Replacements in a minibinder against a Hyphomicrobiales DUF3168 domain-containing protein

Target sequence: MADPVFELQGAIITRLRATPAVTALVPAERIRDIPNATWTNVDYISVGPSNFMPDDYDCVDGGEVMIQFDCWSVTGLATVRAIADALRVATRDWVPALATNRVVSFSHWRTDYIRNPPINQASVRFTAIIDAI

Starting binder: SEEYREFIRFLEQSYEFLEVLREEQAGNPEIAEFTEAVMRVVEKQLARKDGGYNLPQRYEKIVRILDHLLRVVRAQ

Predicted complex (target, then binder):
Amino acid sequence: MADPVFELQGAIITRLRATPAVTALVPAERIRDIPNATWTNVDYISVGPSNFMPDDYDCVDGGEVMIQFDCWSVTGLATVRAIADALRVATRDWVPALATNRVVSFSHWRTDYIRNPPINQASVRFTAIIDAI
Amino acid sequence: SEEYREFIRFLEQSYEFLEVLREEQAGNPEIAEFTEAVMRVVEKQLARKDGGYNLPQRYEKIVRILDHLLRVVRAQ
């Protein structure tokens, strides 16, 4: 099986880019793993930290993934909150389809709002349980 | 132990529920496939020979998996 974290990251990016409520706030080209270094005065979504925790003696042959998406806005806290909420809603009640891994659980875990002047940040974290085929 | 027997009964009841759900979702291949993936998790748990090892963690994870499946189904 390929890296489940990387596959999950790609599935989420694809979902967000295909969701009008999200792209109305952040254009699809500004939803990506690594942000453009010239994005100093625009709103965007980038991929943050992730981890994989193997599942010993448990229900799956695989493990649990945590993955963070970062929402950024210089406009204000209300804007970054709207972006984070759109992310959460876009991915709610959804089962990601991965190329070589099987997701058996996926959900929003936590959102943190971070004051980091001059930019506002929301850290949106998801958790998934991955089973090997 | 009594806790282990209760867990096995929970898994058996969950599997029976999933069989019904898969049949109800036959017209939605994506959901039926997802239901089968969850059924395989429950089958692996039923096939284990290790008794009550890590029972709370196993319980919690199965409940998370079932809860997510139910939310996906209800969103259809």
């Amino acid at each position: 099986m390929a890296d489940p974290v990387f596959e999950l990251q790609g599935a989420i990016i694809t979902r967000l880019r295909a969701t009008p409520a999200v792209t109305a706030l952040v254009p699809a080209e500004r939803i990506r793993d690594i942000p453009n270094a010239t994005w100093t005065n625009v709103d965007y979504i980038s991929v943050g930290p992730s981890n994989f925790m193997p599942d010993d003696y448990d229900c799956v042959d695989g493990g649990e993934v945590m993955i963070q998406f970062d929402c950024w806005s210089v406009t204000g806290l209300a804007t970054v909150r709207a972006i984070a909420d759109a992310l959460r809603v876009a991915t709610r009640d959804w089962v990601p389809a991965l190329a070589t891994n099987r997701v058996v659980s996926f959900s929003h875990w936590r959102t943190d709002y971070i004051r980091n002047p001059p930019i506002n940040q929301a850290s949106v974290r998801f958790t998934a349980i991955i089973d090997a085929i | 132990s009594e806790e282990y027997r209760e867990f096995i009964r929970f898994l058996e009841q969950s599997y029976e529920f999933l069989e019904v759900l898969r049949e109800e979702q036959a017209g939605n291949p994506e959901i039926a496939e997802f239901t089968e993936a969850v059924m395989r998790v429950v089958e692996k748990q039923l096939a284990r020979k290790d008794g009550g090892y890590n029972l709370p963690q196993r319980y919690e994870k199965i409940v998370r998996i079932l809860d997510h499946l139910l939310r996906v189904v209800r969103a259809q």

Every structure and outcome here is a computed prediction, with nothing measured in the lab.

1. The first mutant carries Arg40Glu and Arg64Ser. In the starting binder, Arg40 sits near the like-charged target Arg102, while Arg64 forms a salt bridge with target Glu64 and rests on Ile129. The pair is predicted to be detrimental to binding, so the starting design stays. Glu40 gains a salt bridge to target Arg102, but Ser64 only grazes target Ser105 and Ile129. Losing the long arginine may cost more than the new charge pair returns.

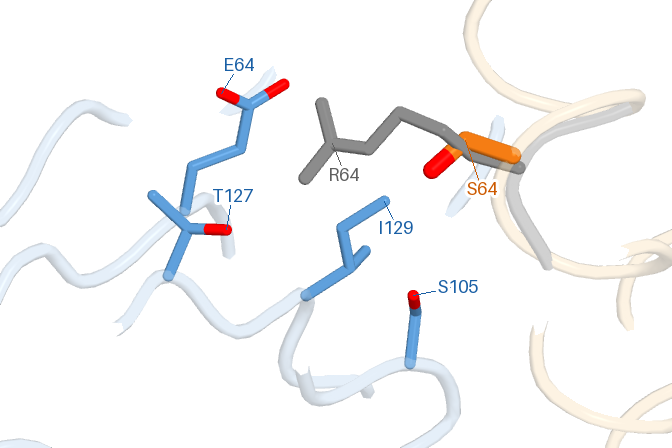
Arg64Ser near target Glu64, Ser105, Thr127 and Ile129, with the old side chain in gray, the new one in orange and target residues in blue. Only one of the repeated predictions is pictured each time, with dashes for its possible hydrogen bonds; the text follows the consensus of the predictions, so the two can differ.

2. Arg40Trp and Lys44Tyr alter the binder's second helix. Both old residues lie near target Arg102, and Lys44 forms salt bridges with target Asp61 and Asp131. Predicted affinity falls sharply relative to the starting design. No reliable bound arrangement emerges, though tyrosine plausibly suits that acidic patch less well than lysine.

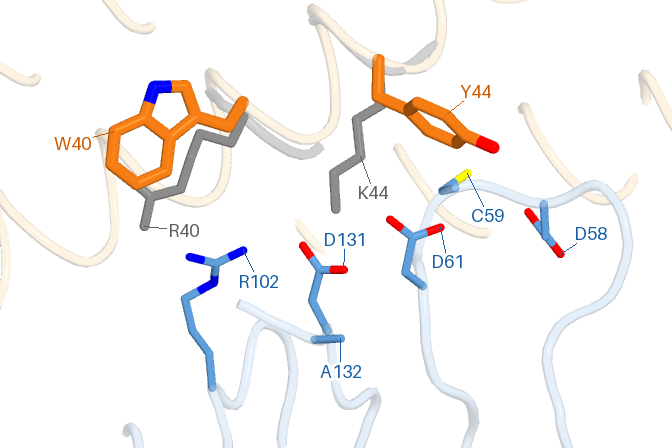
Lys44Tyr and Arg40Trp near target Asp61, Arg102 and Asp131.

3. Lys61Tyr and Ile62Leu fall in the third helix. Lys61 pairs with target Asp55 and lies against Cys59 and Ile129, while Ile62 just brushes target Cys59. The complex is expected to form far less readily. Its geometry is uncertain, so crowding by the tyrosine ring is only a possibility.

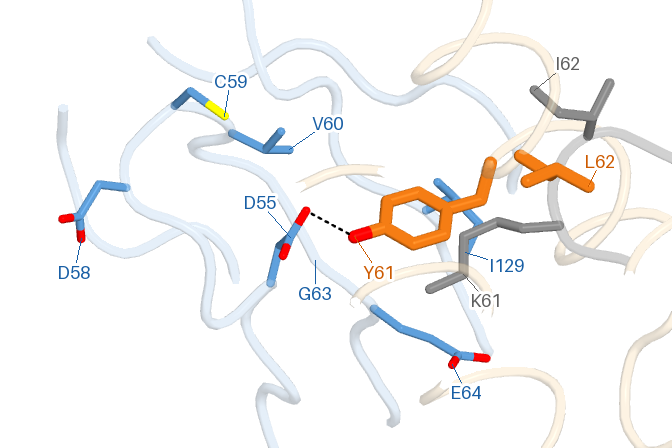
Lys61Tyr and Ile62Leu near target Asp55, Cys59 and Ile129.

4. This mutant combines Arg48Pro, Arg64Met and Arg71Glu. Arg48, in a loop, hydrogen-bonds to the backbone of target Tyr57, Arg64 pairs with target Glu64, and Arg71 hardly reaches target Asp93. The modelled binder grips much worse and cannot be placed with confidence. Proline and methionine cannot reproduce arginine's polar contacts, and Glu71 may repel target Asp93.

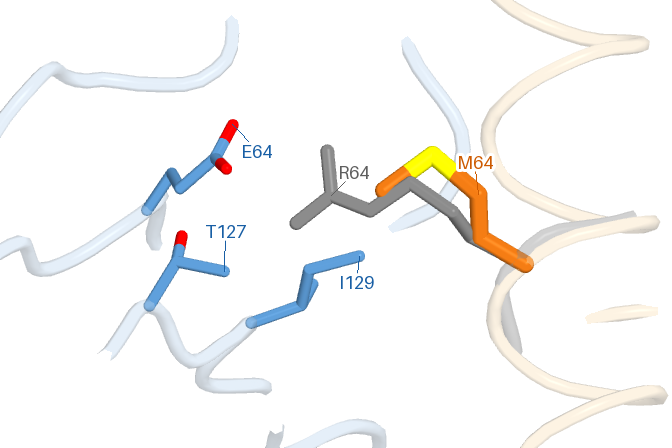
Arg64Met near target Glu64, Thr127 and Ile129.

5. Next come Arg58Tyr and Val72Ser. Arg58 rests on target Asp58, and Val72 on target Asp93 and Trp94. For predicted binding, the pair is strongly detrimental. There is no dependable complex to inspect, but losing a positive charge beside an aspartate or losing valine's nonpolar surface could each contribute.

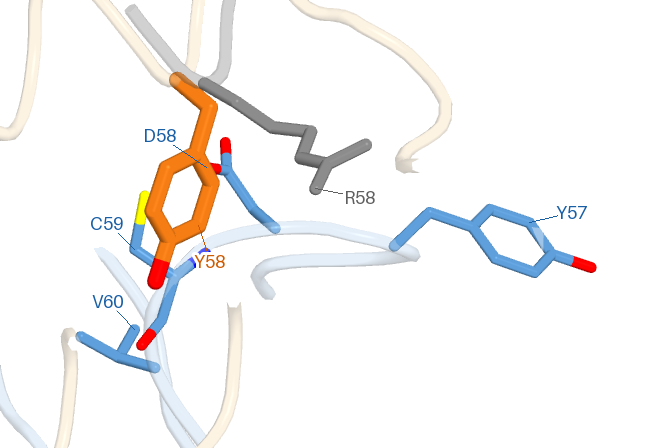
Arg58Tyr near target Tyr57, Asp58, Cys59 and Val60.

6. This mutant carries Gln45Glu and His68Phe. Gln45 hydrogen-bonds to the backbone of target Asp58 and touches Cys59. His68 hydrogen-bonds to the backbone of target Trp94 and Phe106, and contacts Val95, Ser105 and Phe106. Think of the pair as a predicted upgrade, making this the best design so far. Glu45 has no lasting contact, while Phe68 nestles against target Trp94, Val95, Val104, Ser105 and Phe106. The binder shifts: Asp50 meets target Tyr57, and Lys44 loses target Asp61 but bonds to the Ala132 backbone. The largely nonpolar patch probably suits phenylalanine, although neither replacement is tested alone.

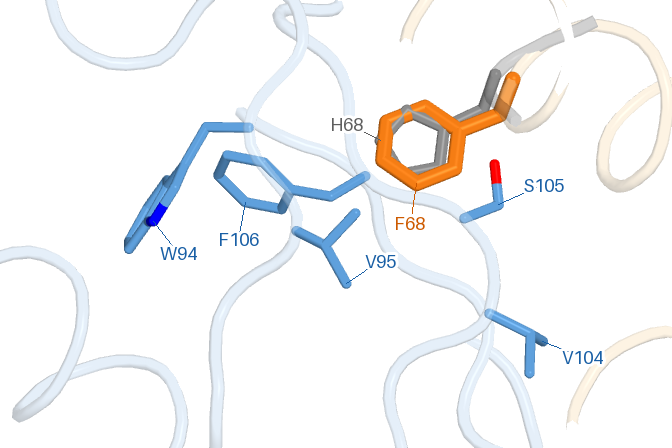
His68Phe near target Trp94, Val95, Val104, Ser105 and Phe106.

7. Asp50Ala and Asn54Gly trim the binder's loop, where Asp50 touches target Tyr57 and Asn54 lies against and hydrogen-bonds to target Asp56. Relative to the best design so far, the pair is predicted to be roughly neutral, and it is not kept. Ala50 loses contact and Gly54 only skims target Tyr57. New contacts may compensate, as binder Arg48 pairs with target Asp55 and binder Tyr53 meets target Tyr57.

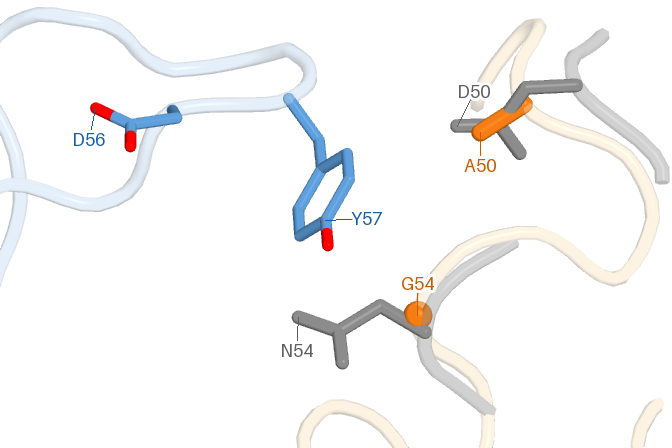
Asn54Gly and Asp50Ala near target Asp56 and Tyr57.

8. The replacements are Arg40Lys and Arg48Gln. Arg40 remains near target Arg102, and Arg48 now rests on target Tyr57. Computed affinity drops steeply against the mutant 6 design. No trustworthy placement results, and the contacts do not explain so large a loss.

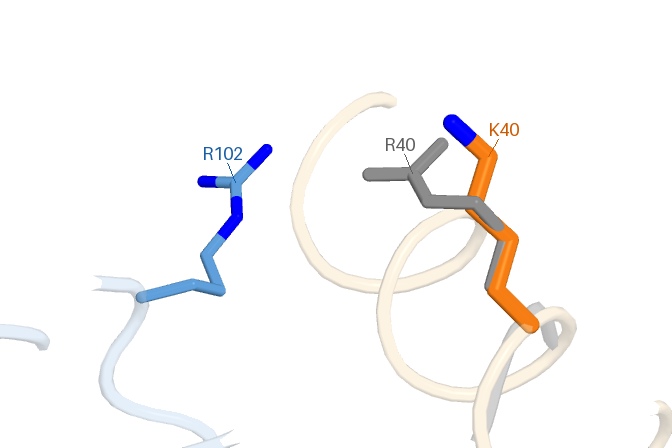
Arg40Lys near target Arg102.

9. This mutant has Glu33Trp and Val72Asn. Glu33 forms a salt bridge with target Arg102, and Val72 sits against target Asp93 and Val95. The complex is predicted to form much less readily. Trp33 lies on target Arg102 without balancing its charge, and Asn72 makes only glancing contact with target Asp93, Trp94 and Val95. The lost salt bridge and looser packing are both plausible causes.

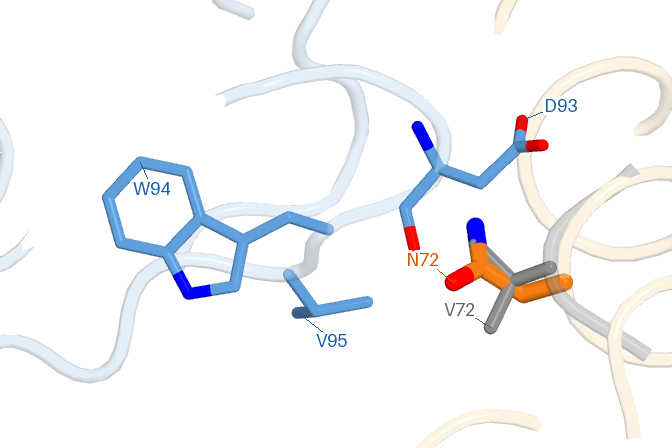
Val72Asn near target Asp93, Trp94 and Val95.

10. Phe34Gln and Thr35Ile are neighbors in the second helix. Phe34 leans on target Val95 and Val104, while Thr35 has no persistent contact. The binder is predicted to grip better, and this becomes the best design so far. Gln34 still touches target Val95 and adds hydrogen bonds to Arg102 and the Val103 backbone. Its amide seems to satisfy polar groups that a phenyl ring cannot. Ile35 stays off the target, though an indirect contribution remains possible.

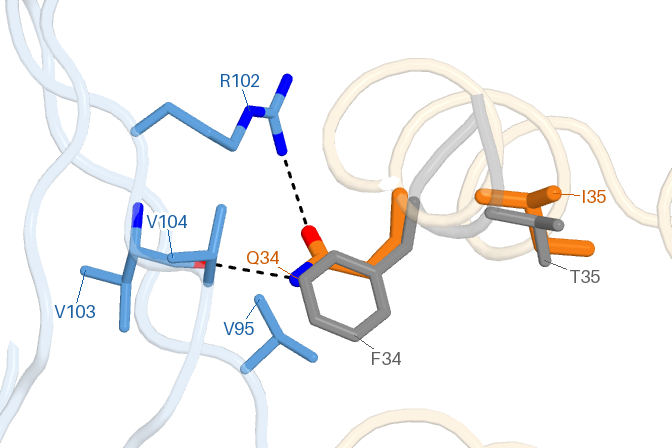
Phe34Gln and Thr35Ile, with target Val95, Arg102, Val103 and Val104.

11. The next mutant carries Ile65Trp and Arg71Lys. Ile65 fits against target Val104 and Ile129, and Arg71 only brushes target Asp93. For modelled binding, the pair is highly detrimental compared with mutant 10. The bound position is unresolved, but tryptophan may be too large for a spot that accommodates isoleucine.

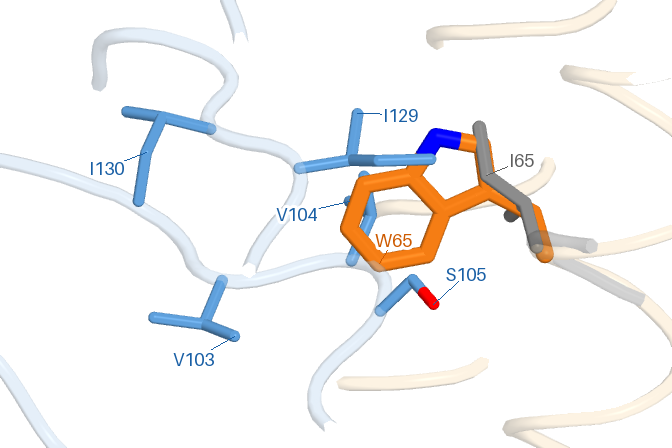
Ile65Trp near target Val104, Ser105 and Ile129.

12. This mutant combines Lys44Arg, Glu45Gln and Lys61Ile. Lys44 pairs with target Asp131, Glu45 has no stable partner, and Lys61 pairs with target Asp55 and touches Ile129. The set counts as a predicted upgrade and becomes the best design so far. Arg44 keeps the salt bridge, rests on target Val60 and hydrogen-bonds to the Cys59 backbone. The restored Gln45 bonds to the backbone of target Tyr57 and Asp58, and Ile61 lies against target Tyr57 and Cys59. Binder Arg48, Gln57 and Ile62 also gain contacts with this target loop. A closer fit around the loop probably outweighs the lost Asp55 salt bridge, but the credit cannot be divided.

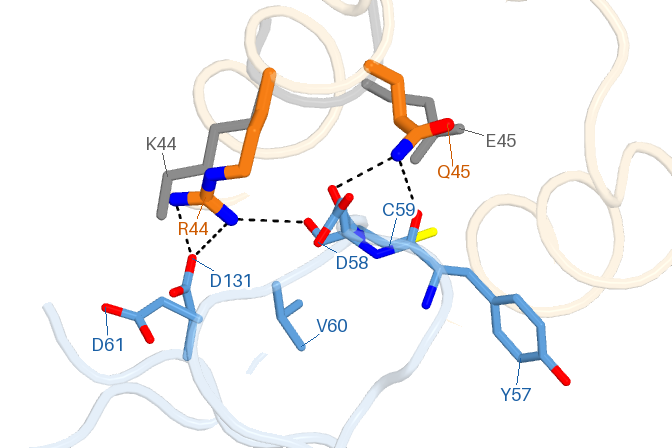
Lys44Arg and Glu45Gln near target Tyr57, Asp58, Cys59, Val60 and Asp131.

13. Arg58Lys and Arg71Gln each remove an arginine. Arg58 now lies along target Tyr57 and Cys59, while Arg71 scarcely meets target Asp93. Relative to mutant 12, the pair is predicted to be very detrimental to binding. No convincing complex forms. Arginine's broad, flat end may matter at position 58, since lysine preserves the charge, but Arg71Gln could also be responsible.

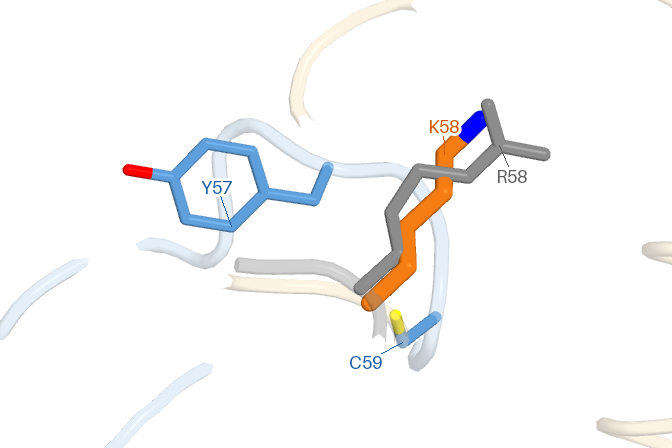
Arg58Lys near target Tyr57 and Cys59.

14. Arg58Phe comes with Val72Lys. Arg58 contacts target Tyr57 and Cys59, and Val72 contacts target Asp93 and Val95. Expected affinity decreases greatly. The binder's placement is unreliable, though the result fits a preference for arginine at 58, a compact nonpolar residue at 72, or both.

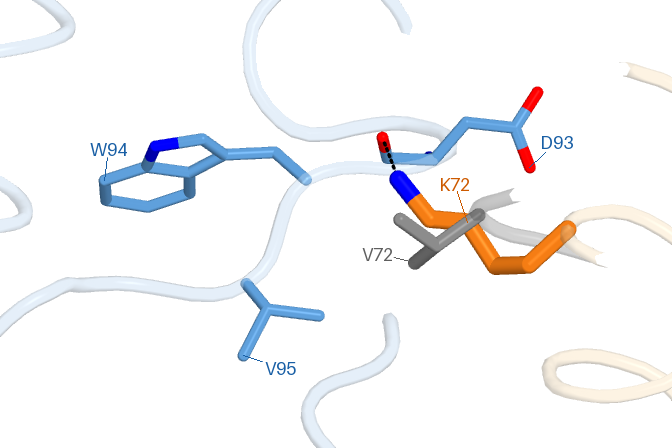
Val72Lys near target Asp93, Trp94 and Val95.

15. This mutant carries Gln34Val, Arg64Asn and Phe68Asn. Gln34 hydrogen-bonds to target Arg102 and Val103, Arg64 pairs with target Glu64, and Phe68 covers the patch around target Trp94 and Phe106. The modelled complex forms far less readily and has no well-defined arrangement. Hydrogen bonds, a salt bridge and aromatic packing are presumably lost together.

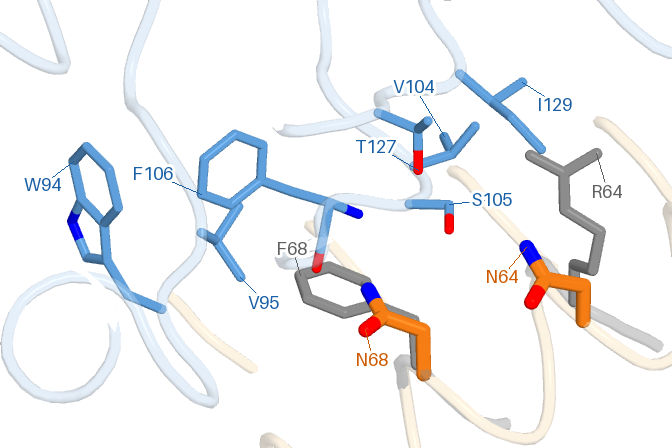
Phe68Asn and Arg64Asn near target Trp94, Val95, Phe106 and Ile129.

16. Arg44Val and Ile61Ser shorten both side chains. Arg44 engages target Cys59, Val60 and Asp131, and Ile61 rests on target Tyr57 and Cys59. The predicted grip is much worse. Val44 makes no lasting contact, Ser61 only grazes the target, and binder Gln45 and Asn54 lose target Tyr57. The shorter residues appear unable to hold the target loop.

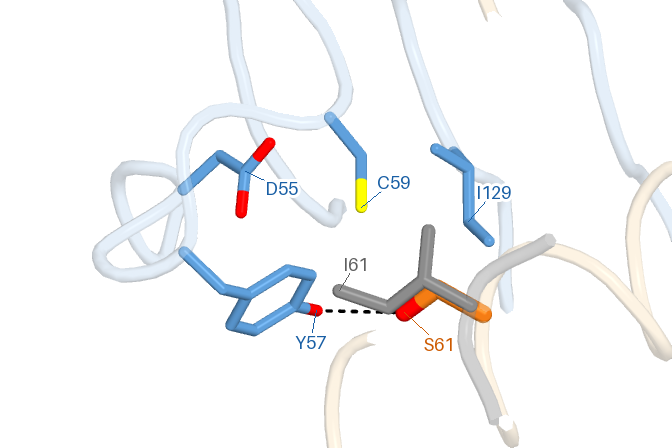
Ile61Ser near target Asp55, Tyr57, Cys59 and Ile129.

17. The replacements are Val41Leu and Gln57Phe. Val41 sits on target Cys59, and binder Gln57 on target Tyr57. For predicted binding, the pair is severely detrimental and is not kept. Extra bulk may crowd the target loop, but there is no reliable structure to confirm this.

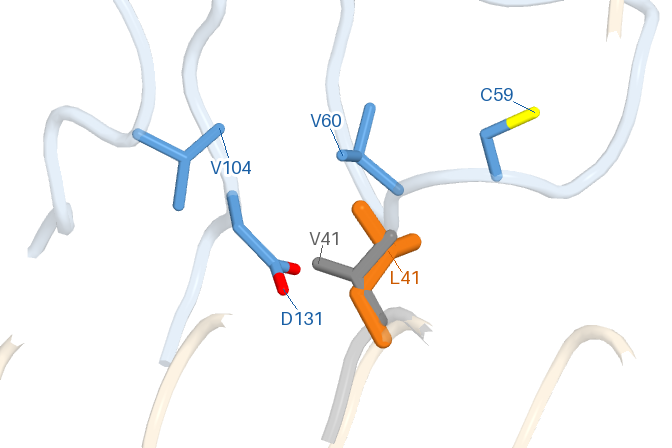
Val41Leu near target Cys59, Val60, Val104 and Asp131.

Mutant 12 is the best design overall, with a confidently modelled interface and much better predicted binding than the start. It carries Phe34Gln, Thr35Ile, Lys44Arg, Lys61Ile and His68Phe, with position 45 back to glutamine.

Final binder: SEEYREFIRFLEQSYEFLEVLREEQAGNPEIAEQIEAVMRVVERQLARKDGGYNLPQRYEIIVRILDFLLRVVRAQ

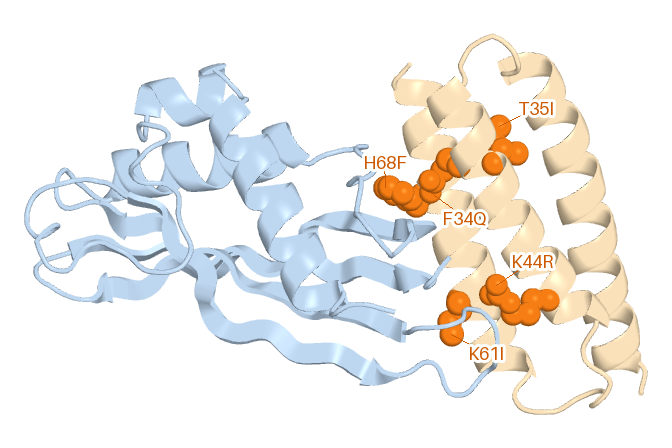
The final complex, with the target in pale blue, the binder in pale orange and side chains that differ from the start as orange spheres.

Because replacements always come in groups, preferences at single positions are inferences. On the target's nonpolar surface around Trp94, Val95, Val104, Phe106 and Ile129, the predictions favor an aromatic ring at binder position 68 and compact aliphatic residues at 65 and 72. Around the target loop from Tyr57 to Val60, they favor valine at 41, isoleucine at 61, arginine at 58, and side chains that donate hydrogen bonds to the backbone: Arg44, Gln45 and Arg48. They also favor matched polar partners, with binder Glu33 and Gln34 facing target Arg102, binder Arg44 facing target Asp131, and binder Arg64 facing target Glu64.

The predictions argue against added bulk at binder positions 41, 57 and 65, tyrosine or short side chains at 44 and 61, polar residues at 72, and giving up the arginines at 48, 58 and 64. Trimming loop positions 50 and 54 appears tolerated, at least in the design where it is tried.